The target is a bacterial D-aminoacyl-tRNA deacylase.

Target sequence: MRLLIQRVTNATVTVDSERLGEISTGILALVGFGLEDTRDLPSSPVWKKMLDKVFHLRIFPDDEGRMNKSLVDITGDLMIISQFTLYADCKKGRRPSFTNACPPDVASFLFDTLLEDAHCQAPGHVATGRFGAMMELDFTNWGPVTIMLDSTTI

Starting nanobody, numbered sequentially along the chain: QVQLQESGGGLVQAGGSLRLTCALSERTDSFKSLGWFRQPPGKEREFVASLFVRTGRPHYTDSVKGRFTISRDNAENTLYLQMNSLKTEDTAVYYCAADLQYGYKRAEDYRYWGQGTQVTVSS

The predicted pose of the binder on its target:
């Protein structure tokens, strides 16, 4: 499981000119699942640990401009977007391979479970796009702040 | 064209029970979230309950927790709200809602709505 999180002032997701979601200040999280990720992953300690990092990492400034606040502390918004290309294999040629990505049926189940868990814990608004769609993301990365979380190394 | 229609509202005495029914034009499996909202007299529409369809995980506002039960029947294209131990404060127009994304506690997160059914709880 991989999460690419970005600190944003705003984010929107659009499919075929239809706006599916919008957030203000918070986190944009791109999520991908790998071949090792089974339907049992949500029952694992690492699942909770990955999601706890999204909510509790101190990446927001306090009143003195120091990074002492979490998403929870600021009552911030969360956008979660399915991104299987986080498992791109670029070792051969100029065309990326996605054979290391989780199968779509398992990935869809894990993504839906992640969204439900995020909704239950989120302090602010939770938005998403459409699993498997061609999506347009428009956002301002604030900082920038970009963090990769990998369940195999966390 | 998604259509939702509530029924089962009415007048009931405090401490009584009522079951609301929401008929959907499609299978409940067509949605990611199903929900119930209510509008008390002179107040804004407020969250009552939601159901995440894939996991069957229910969620309730604190004032109804332990008294109300959200459920569905996919074969009947139907969403339910079982309301037990009713209080006069439960008097409202009740709305069912559905979403193709994960709508939760916010009314603005739900795309499809019923017309509402009146529930009146007398003392």
């Amino acid at each position: 499981m991989r999460l690419l999180i970005q600190r944003v002032t705003n984010a929107t997701v659009t499919v075929d000119s239809e706006r599916l979601g919008e957030i203000s200040t918070g986190i944009l999280a791109l999520v991908g699942f790998g071949l090792e990720d089974t339907r049992d992953l949500p029952s694992s300690p690492v699942w909770k640990k990955m999601l706890d990092k999204v909510f509790h990492l101190r990446i927001f400034p306090d009143d003195e401009g120091r990074m002492n606040k979490s998403l929870v502390d600021i009552t911030g918004d969360l956008m979660i977007i399915s991104q299987f290309t986080l498992y791109a294999d670029c070792k051969k040629g100029r065309r990326p391979s996605f054979t290391n990505a989780c199968p779509p049926d398992v990935a869809s189940f894990l993504f839906d479970t992640l969204l439900e868990d995020a909704h239950c814990q989120a302090p602010g608004h939770v938005a998403t796009g459409r699993f498997g769609a061609m999506m347009e993301l428009d956002f301002t990365n604030w900082g920038p702040v970009t963090i990769m979380l990998d369940s195999t190394t966390i | 064209q998604v259509q939702l229609q509530e029924s089962g509202g009415g007048l009931v005495q405090a401490g009584g029970s009522l079951r609301l029914t929401c008929a959907l034009s499609e299978r409940t499996d067509s949605f990611k979230s199903l929900g119930w909202f209510r509008q008390p007299p002179g107040k804004e529409r407020e969250f009552v309950a939601s159901l995440f369809v894939r996991t069957g995980r229910p969620h309730y506002t604190d004032s109804v927790k332990g008294r109300f039960t959200i459920s569905r029947d996919n074969a009947e294209n139907t969403l339910y709200l079982q309301m037990n131990s009713l209080k006069t404060e439960d008097t409202a127009v009740y709305y069912c809602a559905a979403d193709l994304q994960y709508g939760y506690k916010r009314a603005e997160d739900y795309r499809y709505w019923g017309q509402g059914t009146q529930v009146t709880v007398s003392s």

Every structure and outcome described here is computed, and none has been measured.

The first step, Arg54Leu + Asp109Glu, is predicted to be tolerated, with no clear gain, so the starting nanobody remains the working design. In CDR2, Arg54 lies against the target's Phe109 and Asp112 and forms a salt bridge with the latter. Leucine gives up the bridge but still touches both residues and adds Ser108, which may compensate. In CDR3, position 109 only grazes the target with either acid.

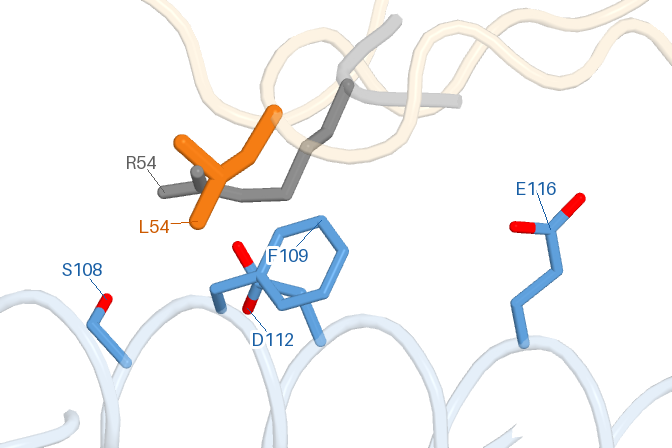
Arg54Leu is shown near Ser108, Phe109, Asp112 and Glu116, with the old side chain gray, the new one orange and target residues blue. Dashes in these pictures mark polar contacts in a single prediction; a bond that most other predictions lack is treated as absent in the text.

With Phe52His, predicted binding is much weaker. Phe52, in CDR2, rests against the target's Glu116 and His119, whereas the histidine variant yields no reliable model of the complex. A smaller, more polar ring is probably a poor substitute for this broad hydrophobic surface.

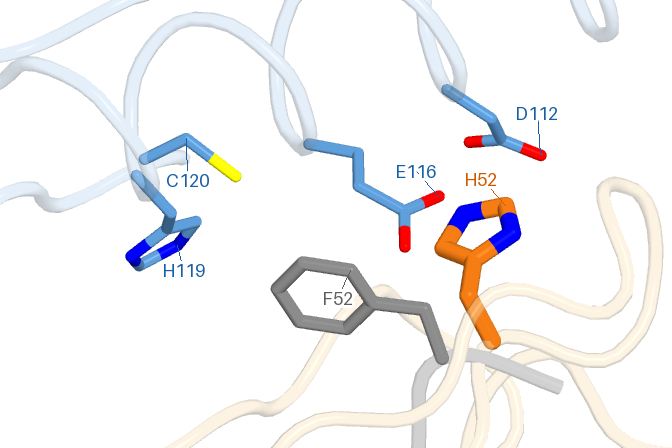
Phe52His is shown with target residues Asp112, Glu116, His119 and Cys120.

Gln101Asp comes out level in the prediction and is not kept. This CDR3 glutamine only brushes the target's Thr128 and Gly129, and aspartate brushes Thr128 alone. Neither side chain makes a firm interaction, which fits the lack of change.

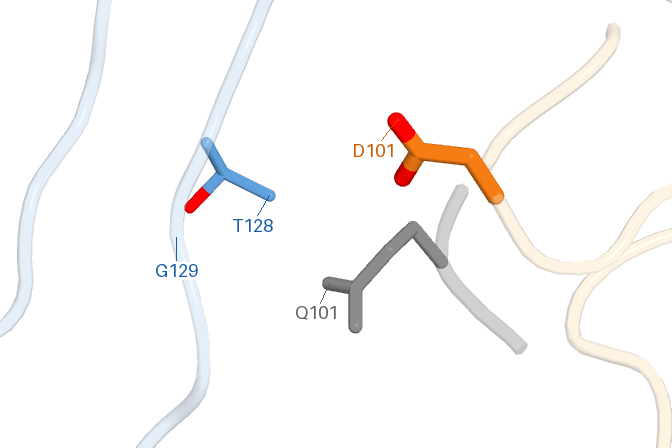
Gln101Asp is shown beside the target's Thr128 and Gly129.

The next replacement, Thr55Lys, is predicted to be damaging. Thr55, in CDR2, sits against the target's Glu116 and hydrogen-bonds to it. Lysine might seem a natural partner for glutamate, yet the complex can no longer be placed with confidence. The site may suit a short hydroxyl side chain better than a long charged one.

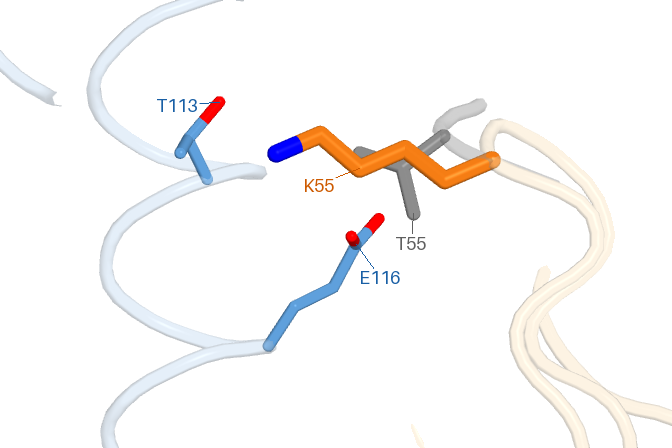
Thr55Lys is shown with the target's Thr113 and Glu116.

Gln101Asn is predicted to be advantageous and enters the working design. One methylene shorter than glutamine, asparagine forms a hydrogen bond to the backbone of the target's Gly129. Aspartate has the same length but lacks the amide donor, so both length and chemistry seem to matter. The binder's Arg54 also shifts, exchanging its salt bridge with Asp112 for one with Glu116 and a hydrogen bond to Thr113.

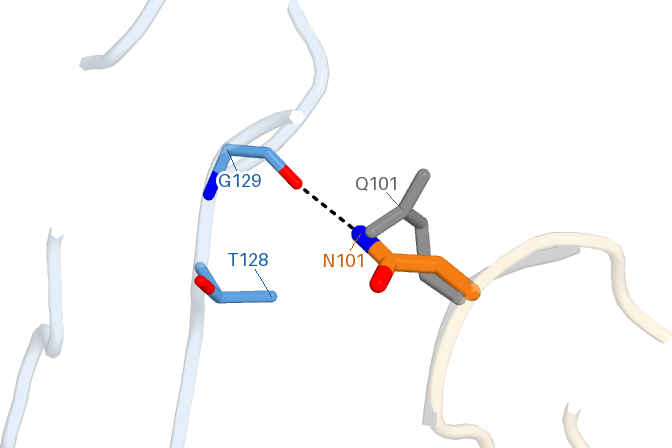
Gln101Asn is shown beside the target's Thr128 and Gly129.

Asn101His + Asp109Glu comes out behind in the prediction. Histidine loses the bond to Gly129 and finds no lasting partner, while Glu109 merely skims the target's His119. Arg54 swings back to Asp112 and comes close to the target's like-charged Arg39. The loss of the asparagine is a plausible cause, though the two replacements are not separated here.

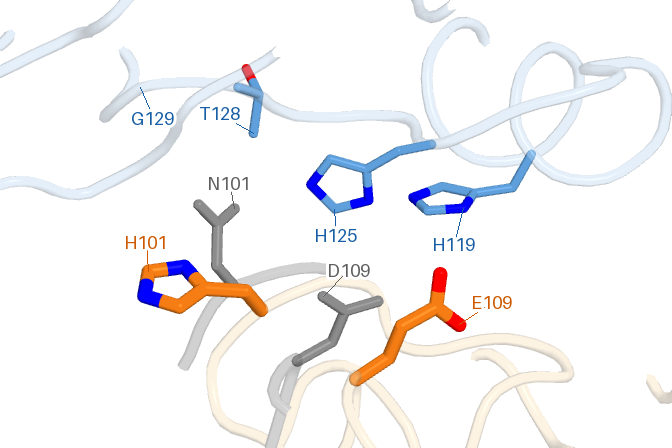
Asn101His + Asp109Glu is shown with target residues His119, His125, Thr128 and Gly129.

Predicted binding is also weaker with Phe52Leu + Thr55Arg. Leucine retains the contact with the target's Glu116 but not with His119. Arginine replaces the threonine's hydrogen bond with salt bridges to Glu116 and Asp117. The new charge pairs evidently do not offset what is lost, whether that is the aromatic ring, the compact hydroxyl or both.

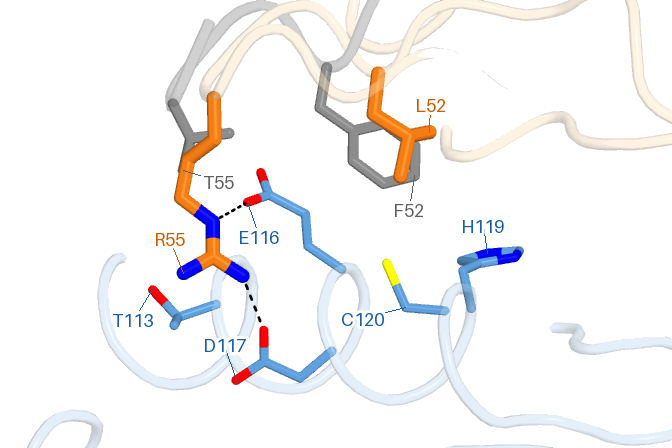
Phe52Leu + Thr55Arg is shown with target residues Thr113, Glu116, Asp117, His119 and Cys120.

In CDR3, Tyr102His + Tyr104Asn is predicted to be harmful. Tyr102 lies along the target helix at Asp112, Leu115 and Glu116, with a hydrogen bond to Asp112 and a backbone hydrogen bond to His119. Histidine preserves most of this but bonds to Glu116 in place of Asp112, and Asn104 touches His119 as Tyr104 does. Arg54 again trades Thr113 and Glu116 for Asp112. The replaced positions keep nearly the same partners, so the cost may lie in covering them with smaller, more polar groups.

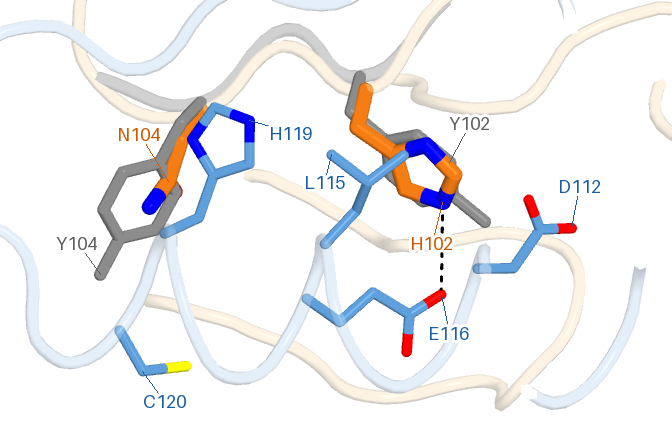
Tyr102His + Tyr104Asn is shown with target residues Asp112, Leu115, Glu116, His119 and Cys120.

Phe52Gly + Arg57Lys falls far behind in the prediction and gives no dependable binding arrangement. Glycine removes the ring that covers Glu116 and His119, and lysine alters the CDR2 side chain that forms a salt bridge with the target's Asp117. Since lysine keeps the charge and the other changes at position 52 also fare poorly, the missing ring is the likelier cause.

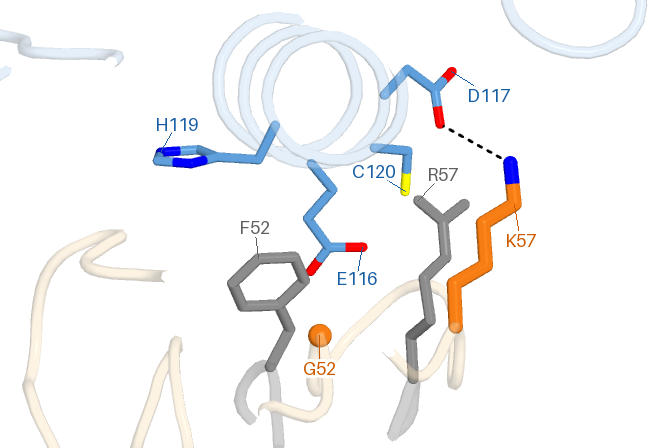
Phe52Gly + Arg57Lys is shown with target residues Glu116, Asp117, His119 and Cys120.

With Thr55Ser + Gly103Ala, predicted binding is stronger, and both replacements join the working design. Serine keeps the hydrogen bond to the target's Glu116 while shedding the threonine's methyl group. Ala103 lightly touches His119, where glycine has no stable contact, and may also stiffen CDR3. Elsewhere, the binder's Arg57 gains a salt bridge with Glu116, and its Asp109 a hydrogen bond to His125. Neither replacement can be credited alone.

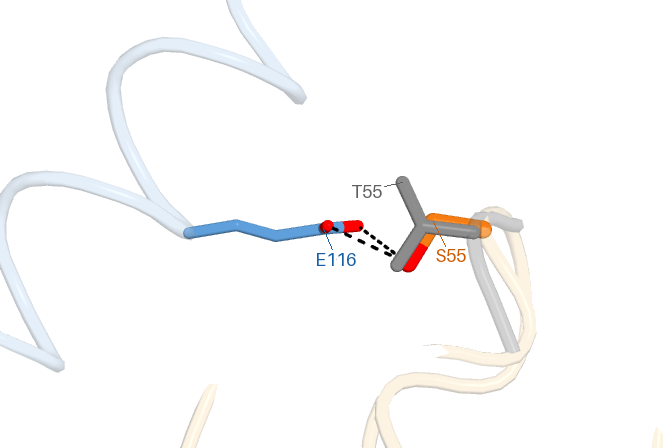
Thr55Ser is shown next to the target's Glu116.

Ser55Asp + Asp109Leu is predicted to be severely damaging, and no trustworthy complex emerges. Aspartate puts a negative charge where serine bonds to the target's Glu116, which probably repels it. Leucine cannot reproduce the hydrogen bond from Asp109 to His125, so either change could contribute.

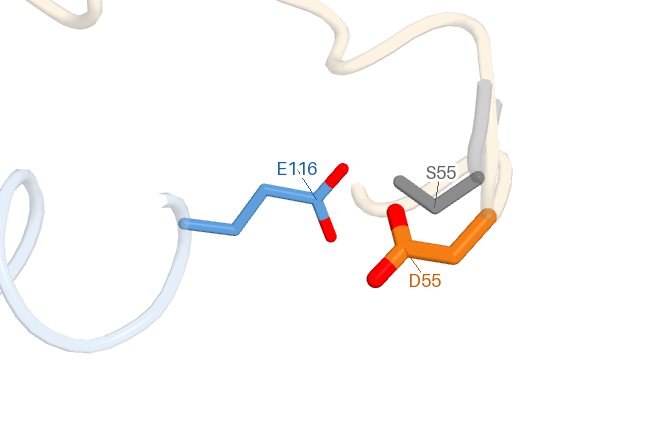
Ser55Asp is shown next to the target's Glu116.

For Arg54Pro + Ser55Thr, predicted binding is far weaker. Arg54 now touches the target's Phe109, forms salt bridges with Asp112 and Glu116, and hydrogen-bonds to Thr113. Proline retains only a contact with Asp112. Thr55 still bonds to Glu116, and the binder's His59 gains a bond to that residue as Tyr102 loses one. Because leucine at 54 and threonine at 55 are each accommodated earlier, proline's short reach and constrained backbone are the more probable explanation.

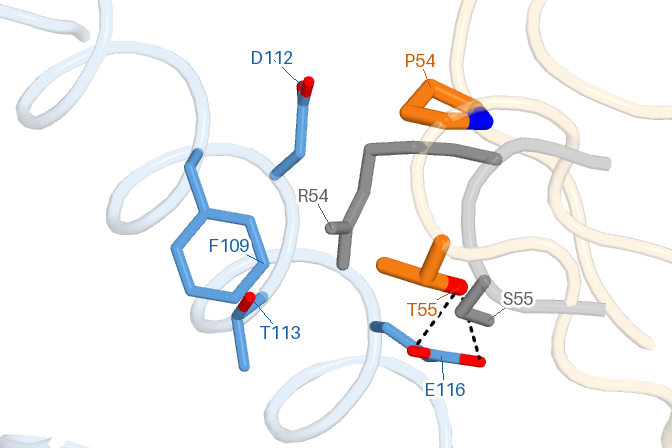
Arg54Pro + Ser55Thr is shown with target residues Phe109, Asp112, Thr113 and Glu116.

Asp29Ser + Pro58Thr is predicted to be helpful and is carried forward. Neither position 29 in CDR1 nor position 58 in CDR2 holds a steady contact with the target, before or after, so the contacts do not explain the gain. An indirect effect through loop shape or overall charge is possible.

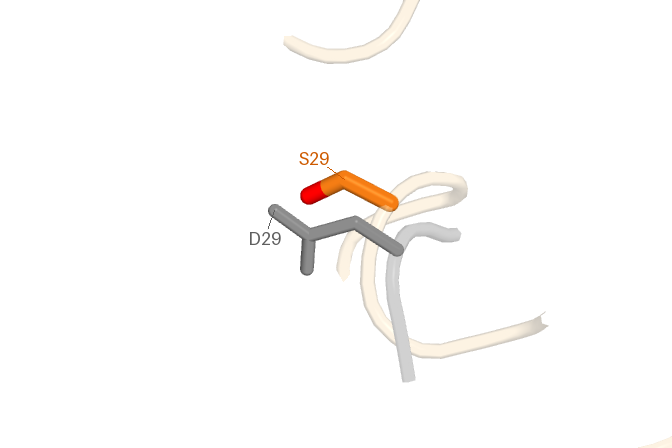
Asp29Ser is shown with no target residue near enough to be drawn.

The prediction puts Tyr104Asn + Arg106Asn behind the working design. Tyr104 covers the target's His119 and Cys120, while asparagine offers only a hydrogen bond to the His119 backbone. Arg106, also in CDR3, lies against His125 and hydrogen-bonds to it, but Asn106 hardly reaches Gly124 and His125. Both side chains seem too short to supply the surface they replace.

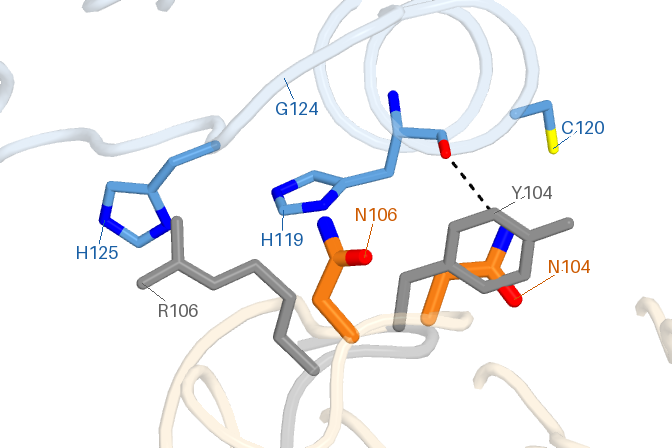
Tyr104Asn + Arg106Asn is shown with target residues His119, Cys120, Gly124 and His125.

Leu100Arg + Tyr104Leu is predicted to be harmless, but brings no clear benefit and is not adopted. Position 100 in CDR3 makes no persistent contact as either residue. Leu104 covers the target's His119 and Cys120 as tyrosine does, suggesting that this site needs hydrophobic bulk more than an aromatic ring.

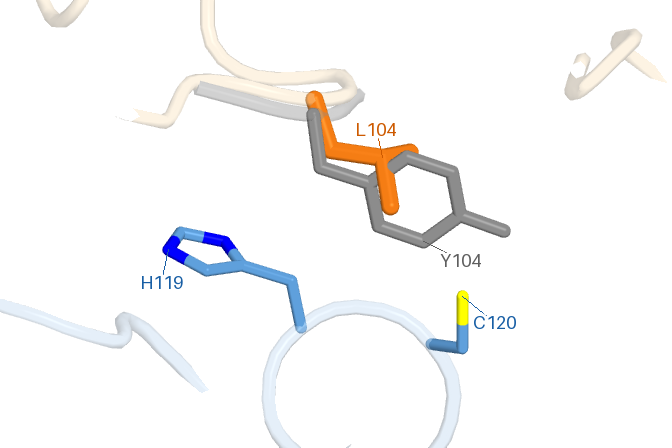
Tyr104Leu is shown with the target's His119 and Cys120.

The best design overall carries Asp29Ser + Thr55Ser + Pro58Thr + Gln101Asn + Gly103Ala. Its predicted binding is much stronger than that of the starting nanobody, and its interface is modelled with confidence.

Final sequence: QVQLQESGGGLVQAGGSLRLTCALSERTSSFKSLGWFRQPPGKEREFVASLFVRSGRTHYTDSVKGRFTISRDNAENTLYLQMNSLKTEDTAVYYCAADLNYAYKRAEDYRYWGQGTQVTVSS

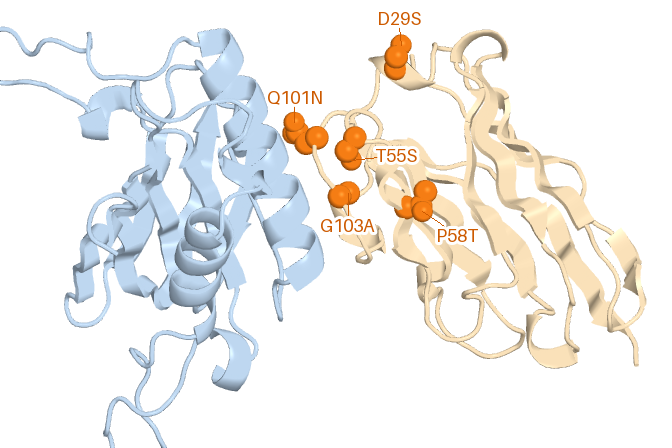
The final complex is shown with the target pale blue, the binder pale orange and the side chains that differ from the start as orange spheres.

The predictions favor a binder that surrounds the target's acidic helix with positive charges and hydrogen-bond donors while covering its nonpolar surface. Lys32, Arg54 and Arg57 pair with the target's Asp112, Glu116 and Asp117, although leucine can stand in at 54. Phe52 and Tyr102 lay large aromatic rings against the helix, and position 104 takes tyrosine or leucine over His119 and Cys120. Position 55 is best served by a small hydroxyl directed at Glu116. Position 101 favors asparagine, although its bond to Gly129 is not evident in the final model. At the periphery, the binder's Arg106 and Asp109 engage His125, and Arg111 pairs with Glu18.

The predictions disfavor smaller side chains at 52, charged ones at 55, proline at 54, histidine at 101, and smaller polar residues at 102, 104 and 106, though most of these appear only in paired replacements. Charge complementarity alone does not appear to be enough on this surface, and side-chain size and shape must fit as well.